Side-chain edits in a minibinder against ClpS

A surface that mixes hydrophobic side chains with polar groups poses a chemical problem: a binder must cover the former while compensating the latter for the water they lose. The site studied here, on the ATP-dependent Clp protease adapter protein ClpS from Thiomonas arsenitoxydans, was such a surface, built from helices, strands and loops. All structures and binding effects described here were computed rather than measured.

Target sequence: MKTFGASIAEAEVLRPTMKTLVMHNAEDVSFQQVWAVLGRAFHFPIQITRQIALQAHREGTADVFTASREVIEAKRSVCDRAAETEGCPQLMFSMRDA

Starting design, a 93-residue minibinder: SAEEGQRRFDEVKDDPEGLADLIVERVEEMGIPNPEDRERSVAQMVLQIVNVKHGRGPNASPASMTPEARREYERKLRLAQRALERRERERRQ

Co-folded model of the target and the binder:
Amino acid sequence: MKTFGASIAEAEVLRPTMKTLVMHNAEDVSFQQVWAVLGRAFHFPIQITRQIALQAHREGTADVFTASREVIEAKRSVCDRAAETEGCPQLMFSMRDA
Amino acid sequence: SAEEGQRRFDEVKDDPEGLADLIVERVEEMGIPNPEDRERSVAQMVLQIVNVKHGRGPNASPASMTPEARREYERKLRLAQRALERRERERRQ
């Protein structure tokens, strides 16, 4: 039995069933709003959120988290709802194959 | 909340075993039924923490890590895996 996570290559072999949650850059959304949304969904340390927001600003999108489809679908739903609650419904999330 | 998450992280960021426990707690909150998916999610959270600490994008491929980052990743992952196994054993009782 392979030890999960003992090798970087083993984590990559498991990727075909995985999805990545993607955050899209949005104008008129503050860092505070992004922080609240991703905190609700993931409880990320601020340093992780800062890098995600920077990447989205620079590249148009940023990868947020990679997990099984069920997990990512649930987290996307949390993010969509949190964005509405925080007053930034234009903050869009999508999924793609990892 | 985001602020609560940050306070918990700050309490343990320099405590390798405390950080491992926090990571497992975050994965448990996700409600993942498949144990292999829980293990993968633990690995992803460790990856993000190590990447950002070493000036990399949070989801940068582990294949491109420096030797120093890779050693830290492997150490943190081992501790988080042990914490996950321990807590799952406790749940089976």

In the starting model, the binder's first helix lay against target Trp35, Pro45 and Ile46, and its second reached target His43 and Phe65. Its third helix also met Phe65, along with target Phe44, Ile48 and their neighbours. Each variant carried a single binder edit and was compared with the working design, the best obtained up to that point.

(1) Modeling suggested that, upon changing serine 1 to threonine, the binder retained its affinity for the target. At the binder's N-terminus, serine had only grazed target His43, and threonine brushed His43 and Gly39 just as lightly. An extra methyl group so far out on the rim probably buried little surface. The edit was not kept.

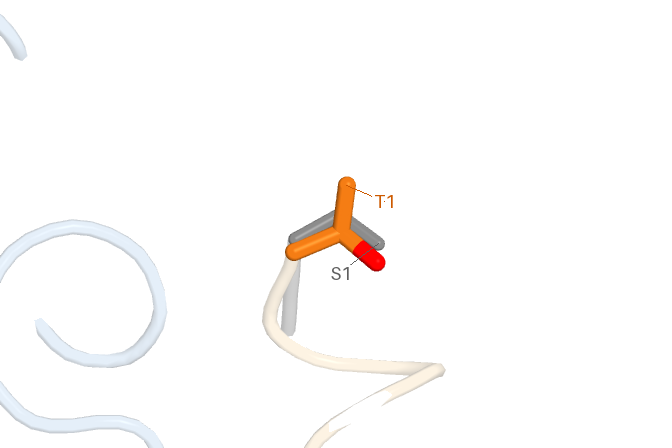
Serine 1 to threonine, with no target residue near enough to draw; in the close-ups, the old side chain is gray, the new one orange and target residues blue. The close-ups each come from a single predicted structure, whose polar contacts are dashed; a bond that most other predictions lack is treated as absent in the text.

(2) Carrying proline 62 to tyrosine, the binder was predicted to attach with equal firmness. Neither residue made a lasting contact with the target from this loop position. An aromatic ring offers a broad surface for packing, but this one apparently found no stable partner, and proline stayed.

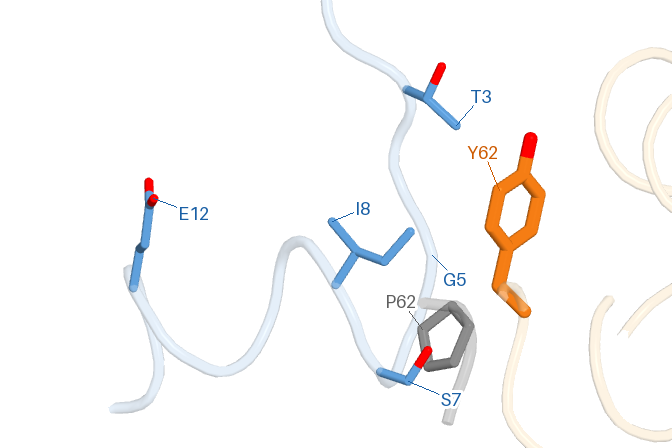
Proline 62 to tyrosine, with target Thr3, Gly5, Ser7, Ile8 and Glu12.

(3) The variant with glutamate 36 to lysine was classed as affinity-preserving in the predictions. This position in the third helix had no persistent target contact before or after the edit, which probably explained why even a reversal of charge was tolerated. Glutamate was retained.

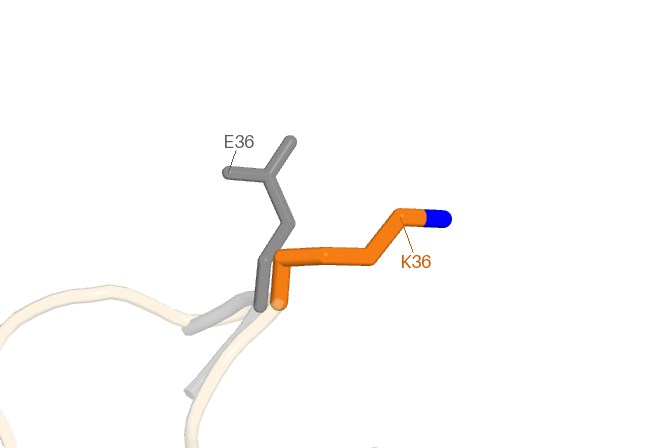
Glutamate 36 to lysine, with no target residue near enough to draw.

(4) Relative to the working design, the variant with glutamine 48 to methionine was a stronger predicted binder. In the third helix, glutamine had rested against target Phe44 and hydrogen-bonded to the backbone of target Val64. Methionine gave up that bond, kept the Phe44 contact and also reached target Ile48 and Phe65. Its flexible, nonpolar side chain plausibly fitted this aromatic and aliphatic cluster better than an amide, which is costly to strip of water. The variant became the working design.

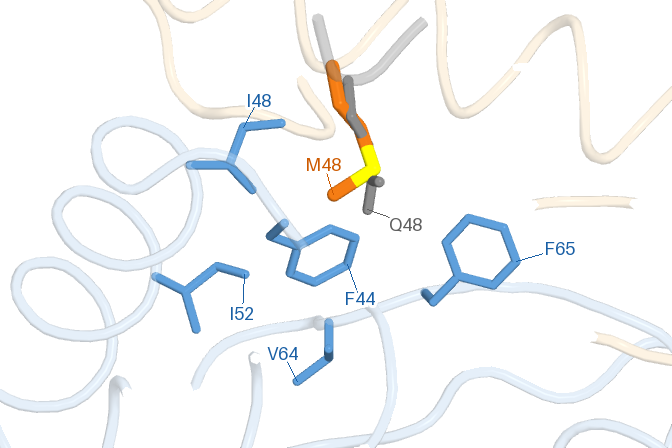
Glutamine 48 to methionine, with target Phe44, Ile48, Ile52, Val64 and Phe65.

(5) Modeling indicated that affinity was maintained when arginine 56 was changed to serine. Neither side chain engaged the target consistently from this loop, so removing the long, positively charged arginine appeared to cost nothing. The working design kept Met48 as its only edit.

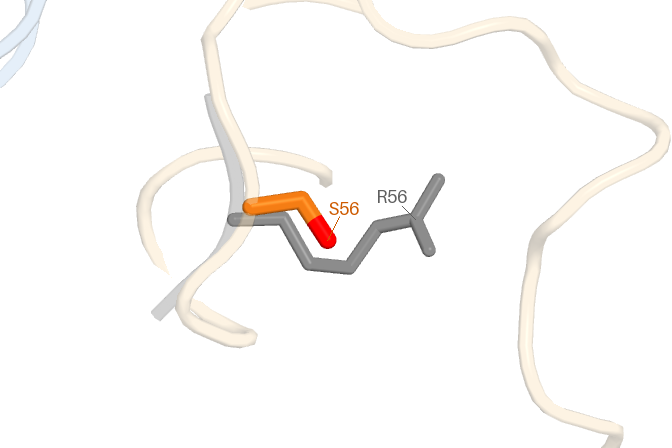
Arginine 56 to serine, with no target residue within drawing range.

(6) With serine 1 changed to aspartate, the binder was expected to hold the target as firmly as before. Like the earlier threonine, aspartate made only glancing contact with target Gly39 and His43. A carboxylate can accept a hydrogen bond from histidine, but none was seen here, perhaps because the chain end was too loosely placed. Serine remained.

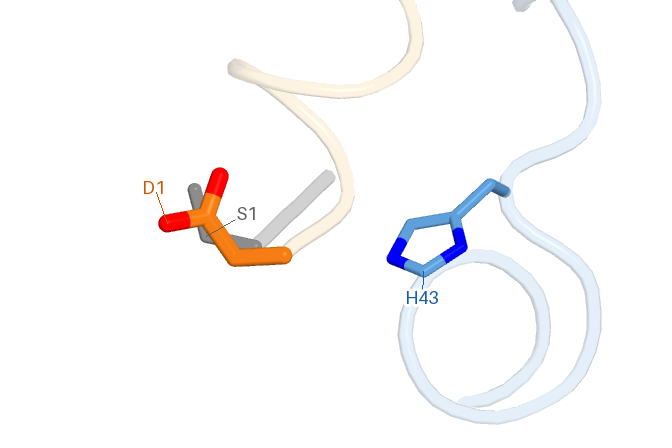
Serine 1 to aspartate, with target His43.

(7) The edit of proline 58 to leucine was predicted to be affinity-neutral. In the loop after the third helix, proline had lain against target Ile48 and Gln51, whereas leucine met target Ile48 and Ile52. Meanwhile, binder Val52 lost contact with target Gln51, and binder Asn59 lost its hydrogen bond to the target Asp63 backbone. These losses may have offset any benefit of the more hydrophobic pairing, and the edit was set aside.

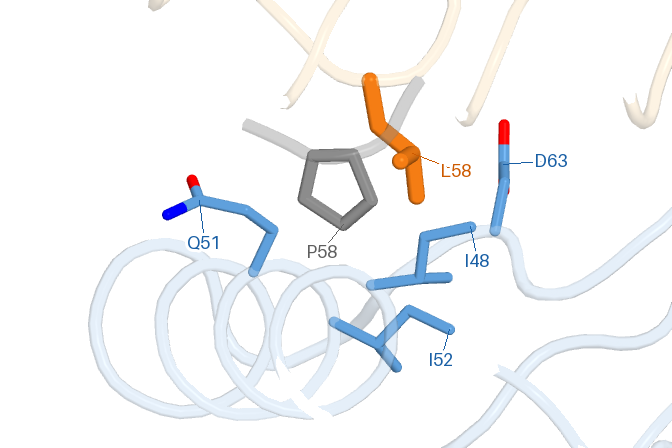
Proline 58 to leucine, with target Ile48, Gln51, Ile52 and Asp63.

(8) The variant with glycine 5 to aspartate was computed to bind more strongly than the working design. Glycine, in the first helix, had scarcely reached target His43, while aspartate lay against it and formed a hydrogen bond. The helix probably held the carboxylate where the imidazole could use it, as position 1 had not, and replacing glycine may also have steadied the helix.

Elsewhere, binder Glu29 gained contact with His43, and binder Met30 met target Phe42 and formed a backbone hydrogen bond to target Lys75. Contacts of binder Met45 with target Phe65 and binder Pro58 with target Ile48 were lost. The predicted gain might therefore have reflected a wider resettling as well as the new bond. Asp5 joined Met48 in the working design.

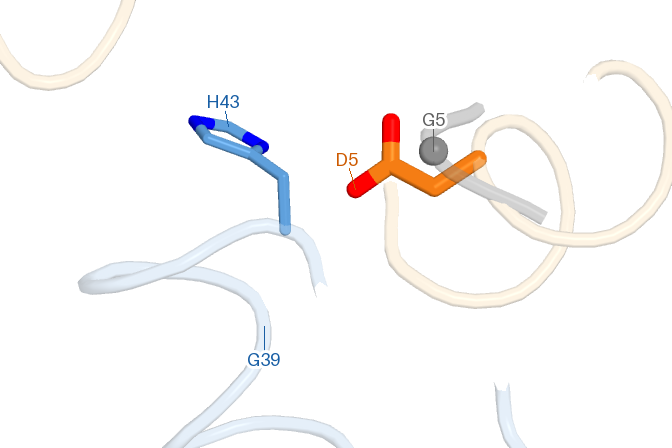
Glycine 5 to aspartate, with target Gly39 and His43.

(9) In the model, changing glutamine 44 to leucine left affinity about the same. Glutamine, in the third helix, had touched target Phe65. Leucine touched both Phe65 and Thr66, but binder Met30 lost its own contact with Phe65. Unlike position 48, this position appeared to gain nothing from exchanging an amide for a nonpolar group, and glutamine was kept.

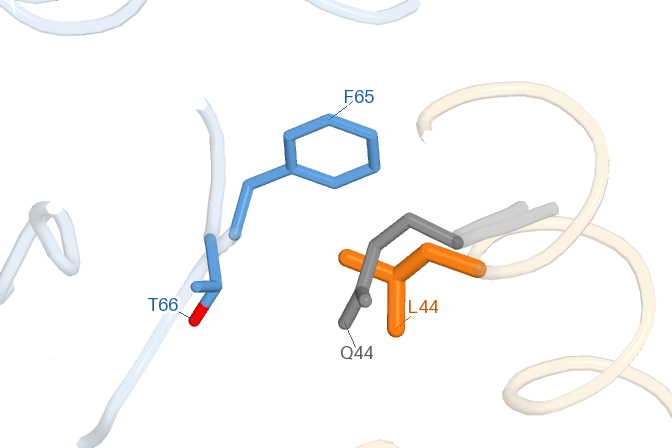
Glutamine 44 to leucine, with target Phe65 and Thr66.

(10) Carrying asparagine 59 to isoleucine, the binder was predicted to attach about as firmly. From its loop, asparagine had touched target Asp63 and hydrogen-bonded to the strand backbone at Asp63 and Val64. Isoleucine kept the touch without the bonds, and binder Ile49 lost contact with target Pro45. The bonds may have contributed little net energy, since water can satisfy an exposed backbone equally well. The edit was not adopted.

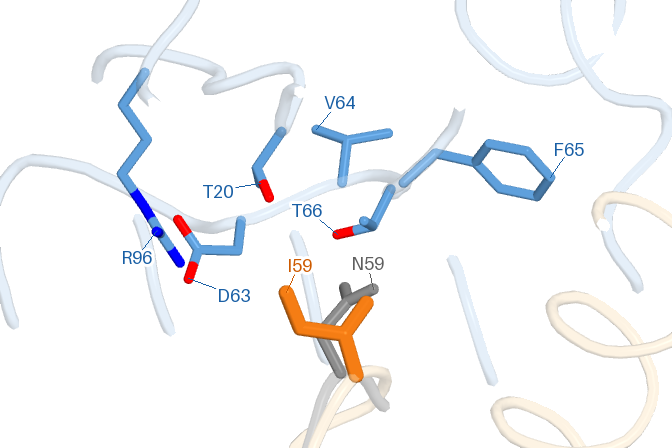
Asparagine 59 to isoleucine, with target Thr20, Asp63, Val64, Phe65, Thr66 and Arg96.

(11) The variant with methionine 30 to glutamine was also affinity-preserving by prediction. In the second helix, methionine had contacted target Phe42, Phe65 and Lys75, with a backbone hydrogen bond to Lys75. Glutamine stayed against Lys75 and hydrogen-bonded to it and to the Phe42 backbone, but left the aromatic rings. Binder Met45 regained target Phe65, while binder Glu29 lost target His43. Polar bonding seemed to substitute evenly for hydrophobic packing, and methionine stayed.

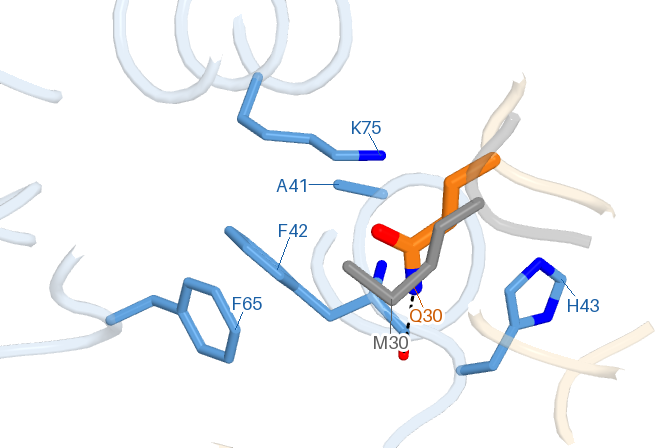
Methionine 30 to glutamine, with target Ala41, Phe42, His43, Phe65 and Lys75.

(12) Compared with the working design, the variant with valine 52 to isoleucine was an equally effective binder in the calculations. Valine, in the third helix, had met target Gln47, Ile48 and Gln51, and isoleucine met only Ile48 and Gln51. Contacts of binder Gln6 with target Trp35 and binder Ile49 with target Pro45 also disappeared. The added carbon apparently found no useful space to fill, and valine was retained.

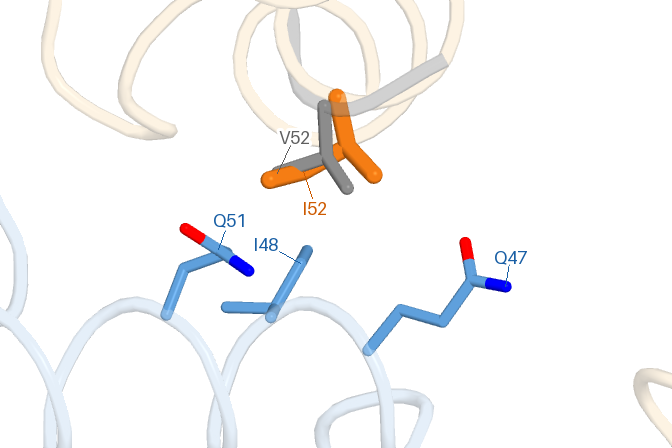
Valine 52 to isoleucine, with target Gln47, Ile48 and Gln51.

(13) Modeling suggested that the binder kept its affinity upon changing asparagine 59 to histidine. Histidine reproduced the contact with target Asp63 and the hydrogen bonds to the backbone of Asp63 and Val64. Binder Gln44 gained a bond to the target Thr66 backbone and binder Met45 met target Phe65, but binder Glu29, Asp37 and Arg40 lost contact with target His43, Val71 and Pro16, respectively. Together with the isoleucine variant, this suggested a permissive position. Asparagine remained.

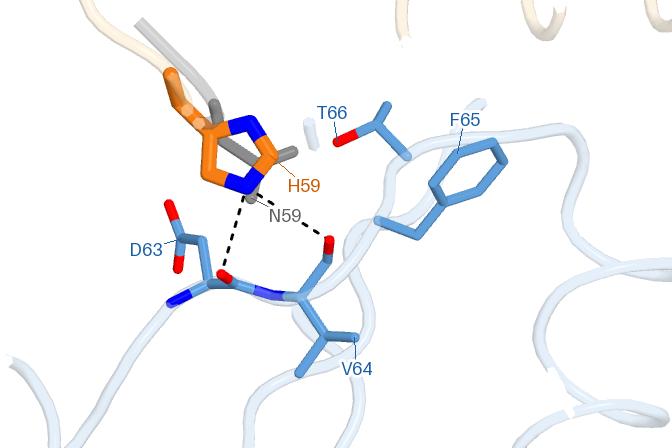
Asparagine 59 to histidine, with target Asp63, Val64, Phe65 and Thr66.

(14) With alanine 2 changed to valine, the binder was expected to attach with similar firmness. Alanine, early in the first helix, had rested on target Trp35, and valine extended that contact to Gly39. Binder Asp5, however, no longer packed against target His43. A small gain in hydrophobic coverage may have been cancelled nearby, and the edit was not carried forward.

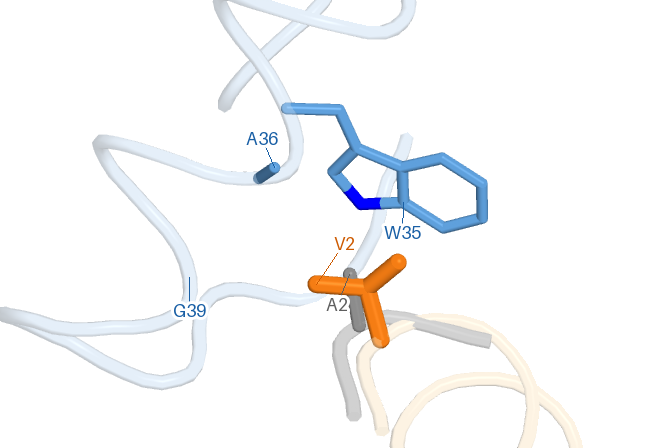
Alanine 2 to valine, with target Trp35, Ala36 and Gly39.

(15) The edit of glutamine 44 to glutamate was classed as preserving predicted affinity. Like leucine, glutamate added target Thr66 to the existing Phe65 contact. Binder Glu3 gained target Trp35, while binder Ile49 lost target Pro45 and binder Asn59 lost its bond to the target Val64 backbone. That amide, hydrocarbon and acid fared alike suggested a partly exposed position, where the stem of the side chain mattered more than its tip. Glutamine stayed.

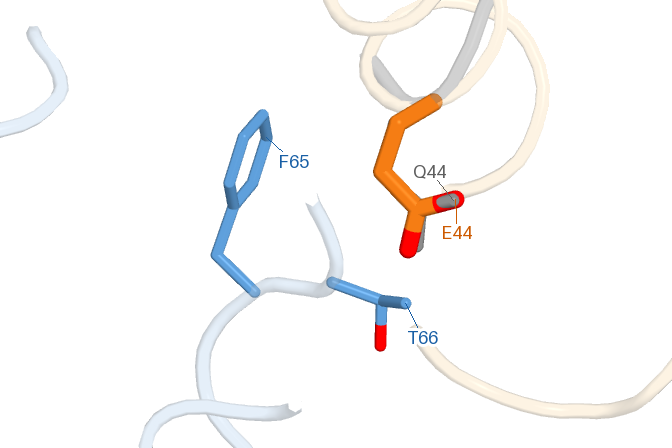
Glutamine 44 to glutamate, with target Phe65 and Thr66.

(16) The variant with phenylalanine 9 to tyrosine matched the working design in predicted binding. From the first helix, phenylalanine had lain against target Pro45. Tyrosine kept that contact, added target Phe44 and hydrogen-bonded to the target His43 backbone. Binder Met45 gained target Phe65, but binder Met30 lost it and binder Glu29 lost His43. These losses, or the cost of desolvating a hydroxyl, may have balanced the new bond. Phenylalanine was kept.

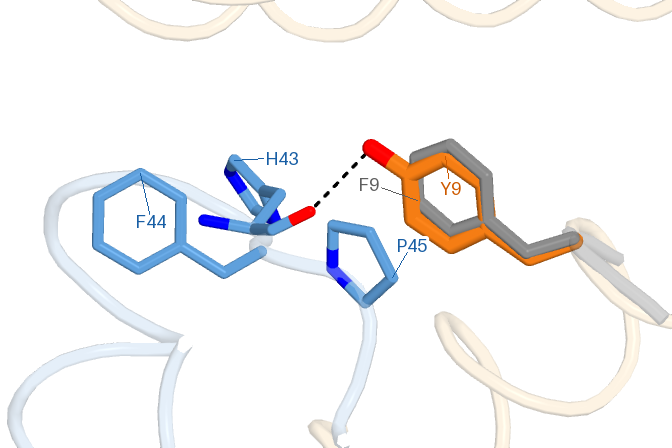
Phenylalanine 9 to tyrosine, with target His43, Phe44 and Pro45.

(17) Modeling pointed to unchanged affinity when glutamate 29 was changed to threonine. Both residues leaned on target His43 from the second helix, and no other contacts changed. The glutamate's length and charge thus seemed dispensable, but threonine offered no advantage and was not adopted.

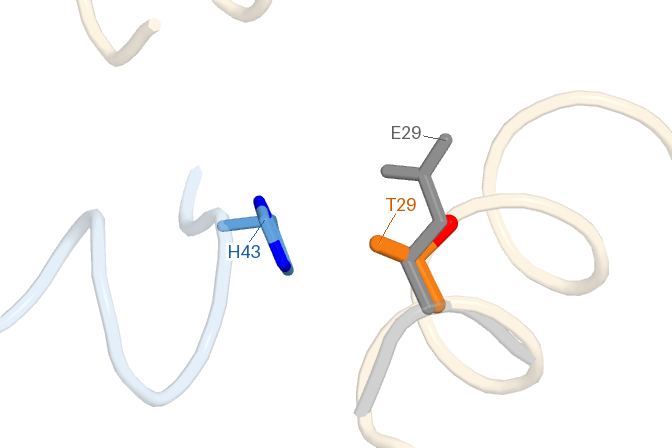
Glutamate 29 to threonine, with target His43.

(18) Carrying proline 58 to lysine, the binder was predicted to attach with much the same firmness. Proline had touched only target Gln51 in the working design. Lysine reached target Ile52, hydrogen-bonded to the target Asp63 backbone and bonded through its own backbone to Gln51. The backbone of binder Arg56 also bonded to Gln51, binder Gln44 bonded to the target Thr66 backbone, and binder Met45 met target Phe65. However, binder Glu29, Asp37 and Arg40 lost target His43, Val71 and Pro16, respectively. As with leucine, contacts seemed to be redistributed without net benefit, and proline remained.

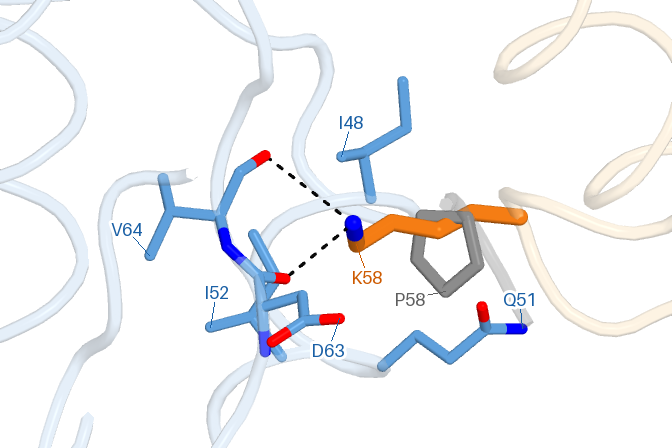
Proline 58 to lysine, with target Ile48, Gln51, Ile52, Asp63 and Val64.

The best design overall was that of variant 8, which combined glutamine 48 to methionine with glycine 5 to aspartate. It was predicted to bind better than the starting design, and its interface was modelled with confidence.

Final sequence: SAEEDQRRFDEVKDDPEGLADLIVERVEEMGIPNPEDRERSVAQMVLMIVNVKHGRGPNASPASMTPEARREYERKLRLAQRALERRERERRQ

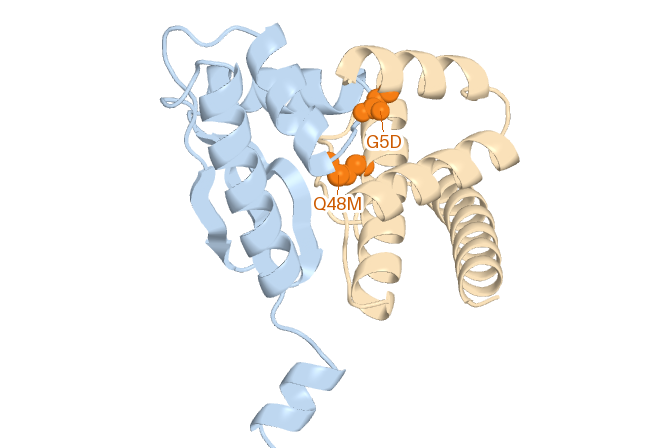
The whole final complex, with the target pale blue, the binder pale orange and side chains that differ from the start as orange spheres.

The predictions favored two features above all: a flexible hydrophobic side chain at binder position 48, set among target Phe44, Ile48 and Phe65, and a short hydrogen-bond acceptor at binder position 5, held by the helix against target His43. Methionine and aspartate filled these roles, although no other replacements were tried at either position.

Around them, the modelled interface rested on a small nonpolar binder residue at position 2 against target Trp35, an aromatic ring at 9 against target Pro45, and a branched aliphatic residue at 52 against target Ile48 and Gln51. Binder Gln6, never edited, bonded to the target Ile46 backbone. Binder positions 29, 30, 44, 58 and 59 touched the target but accepted quite different chemistries.

No variant was predicted to bind clearly worse, so what to avoid amounted to unproductive changes. These included edits at binder positions with little or no target contact (1, 36, 56 and 62), extra bulk at 2 and 52, and new contacts gained at the expense of existing ones. The predictions favored matching a side chain to its immediate surroundings over adding hydrogen bonds or hydrophobic surface for their own sake.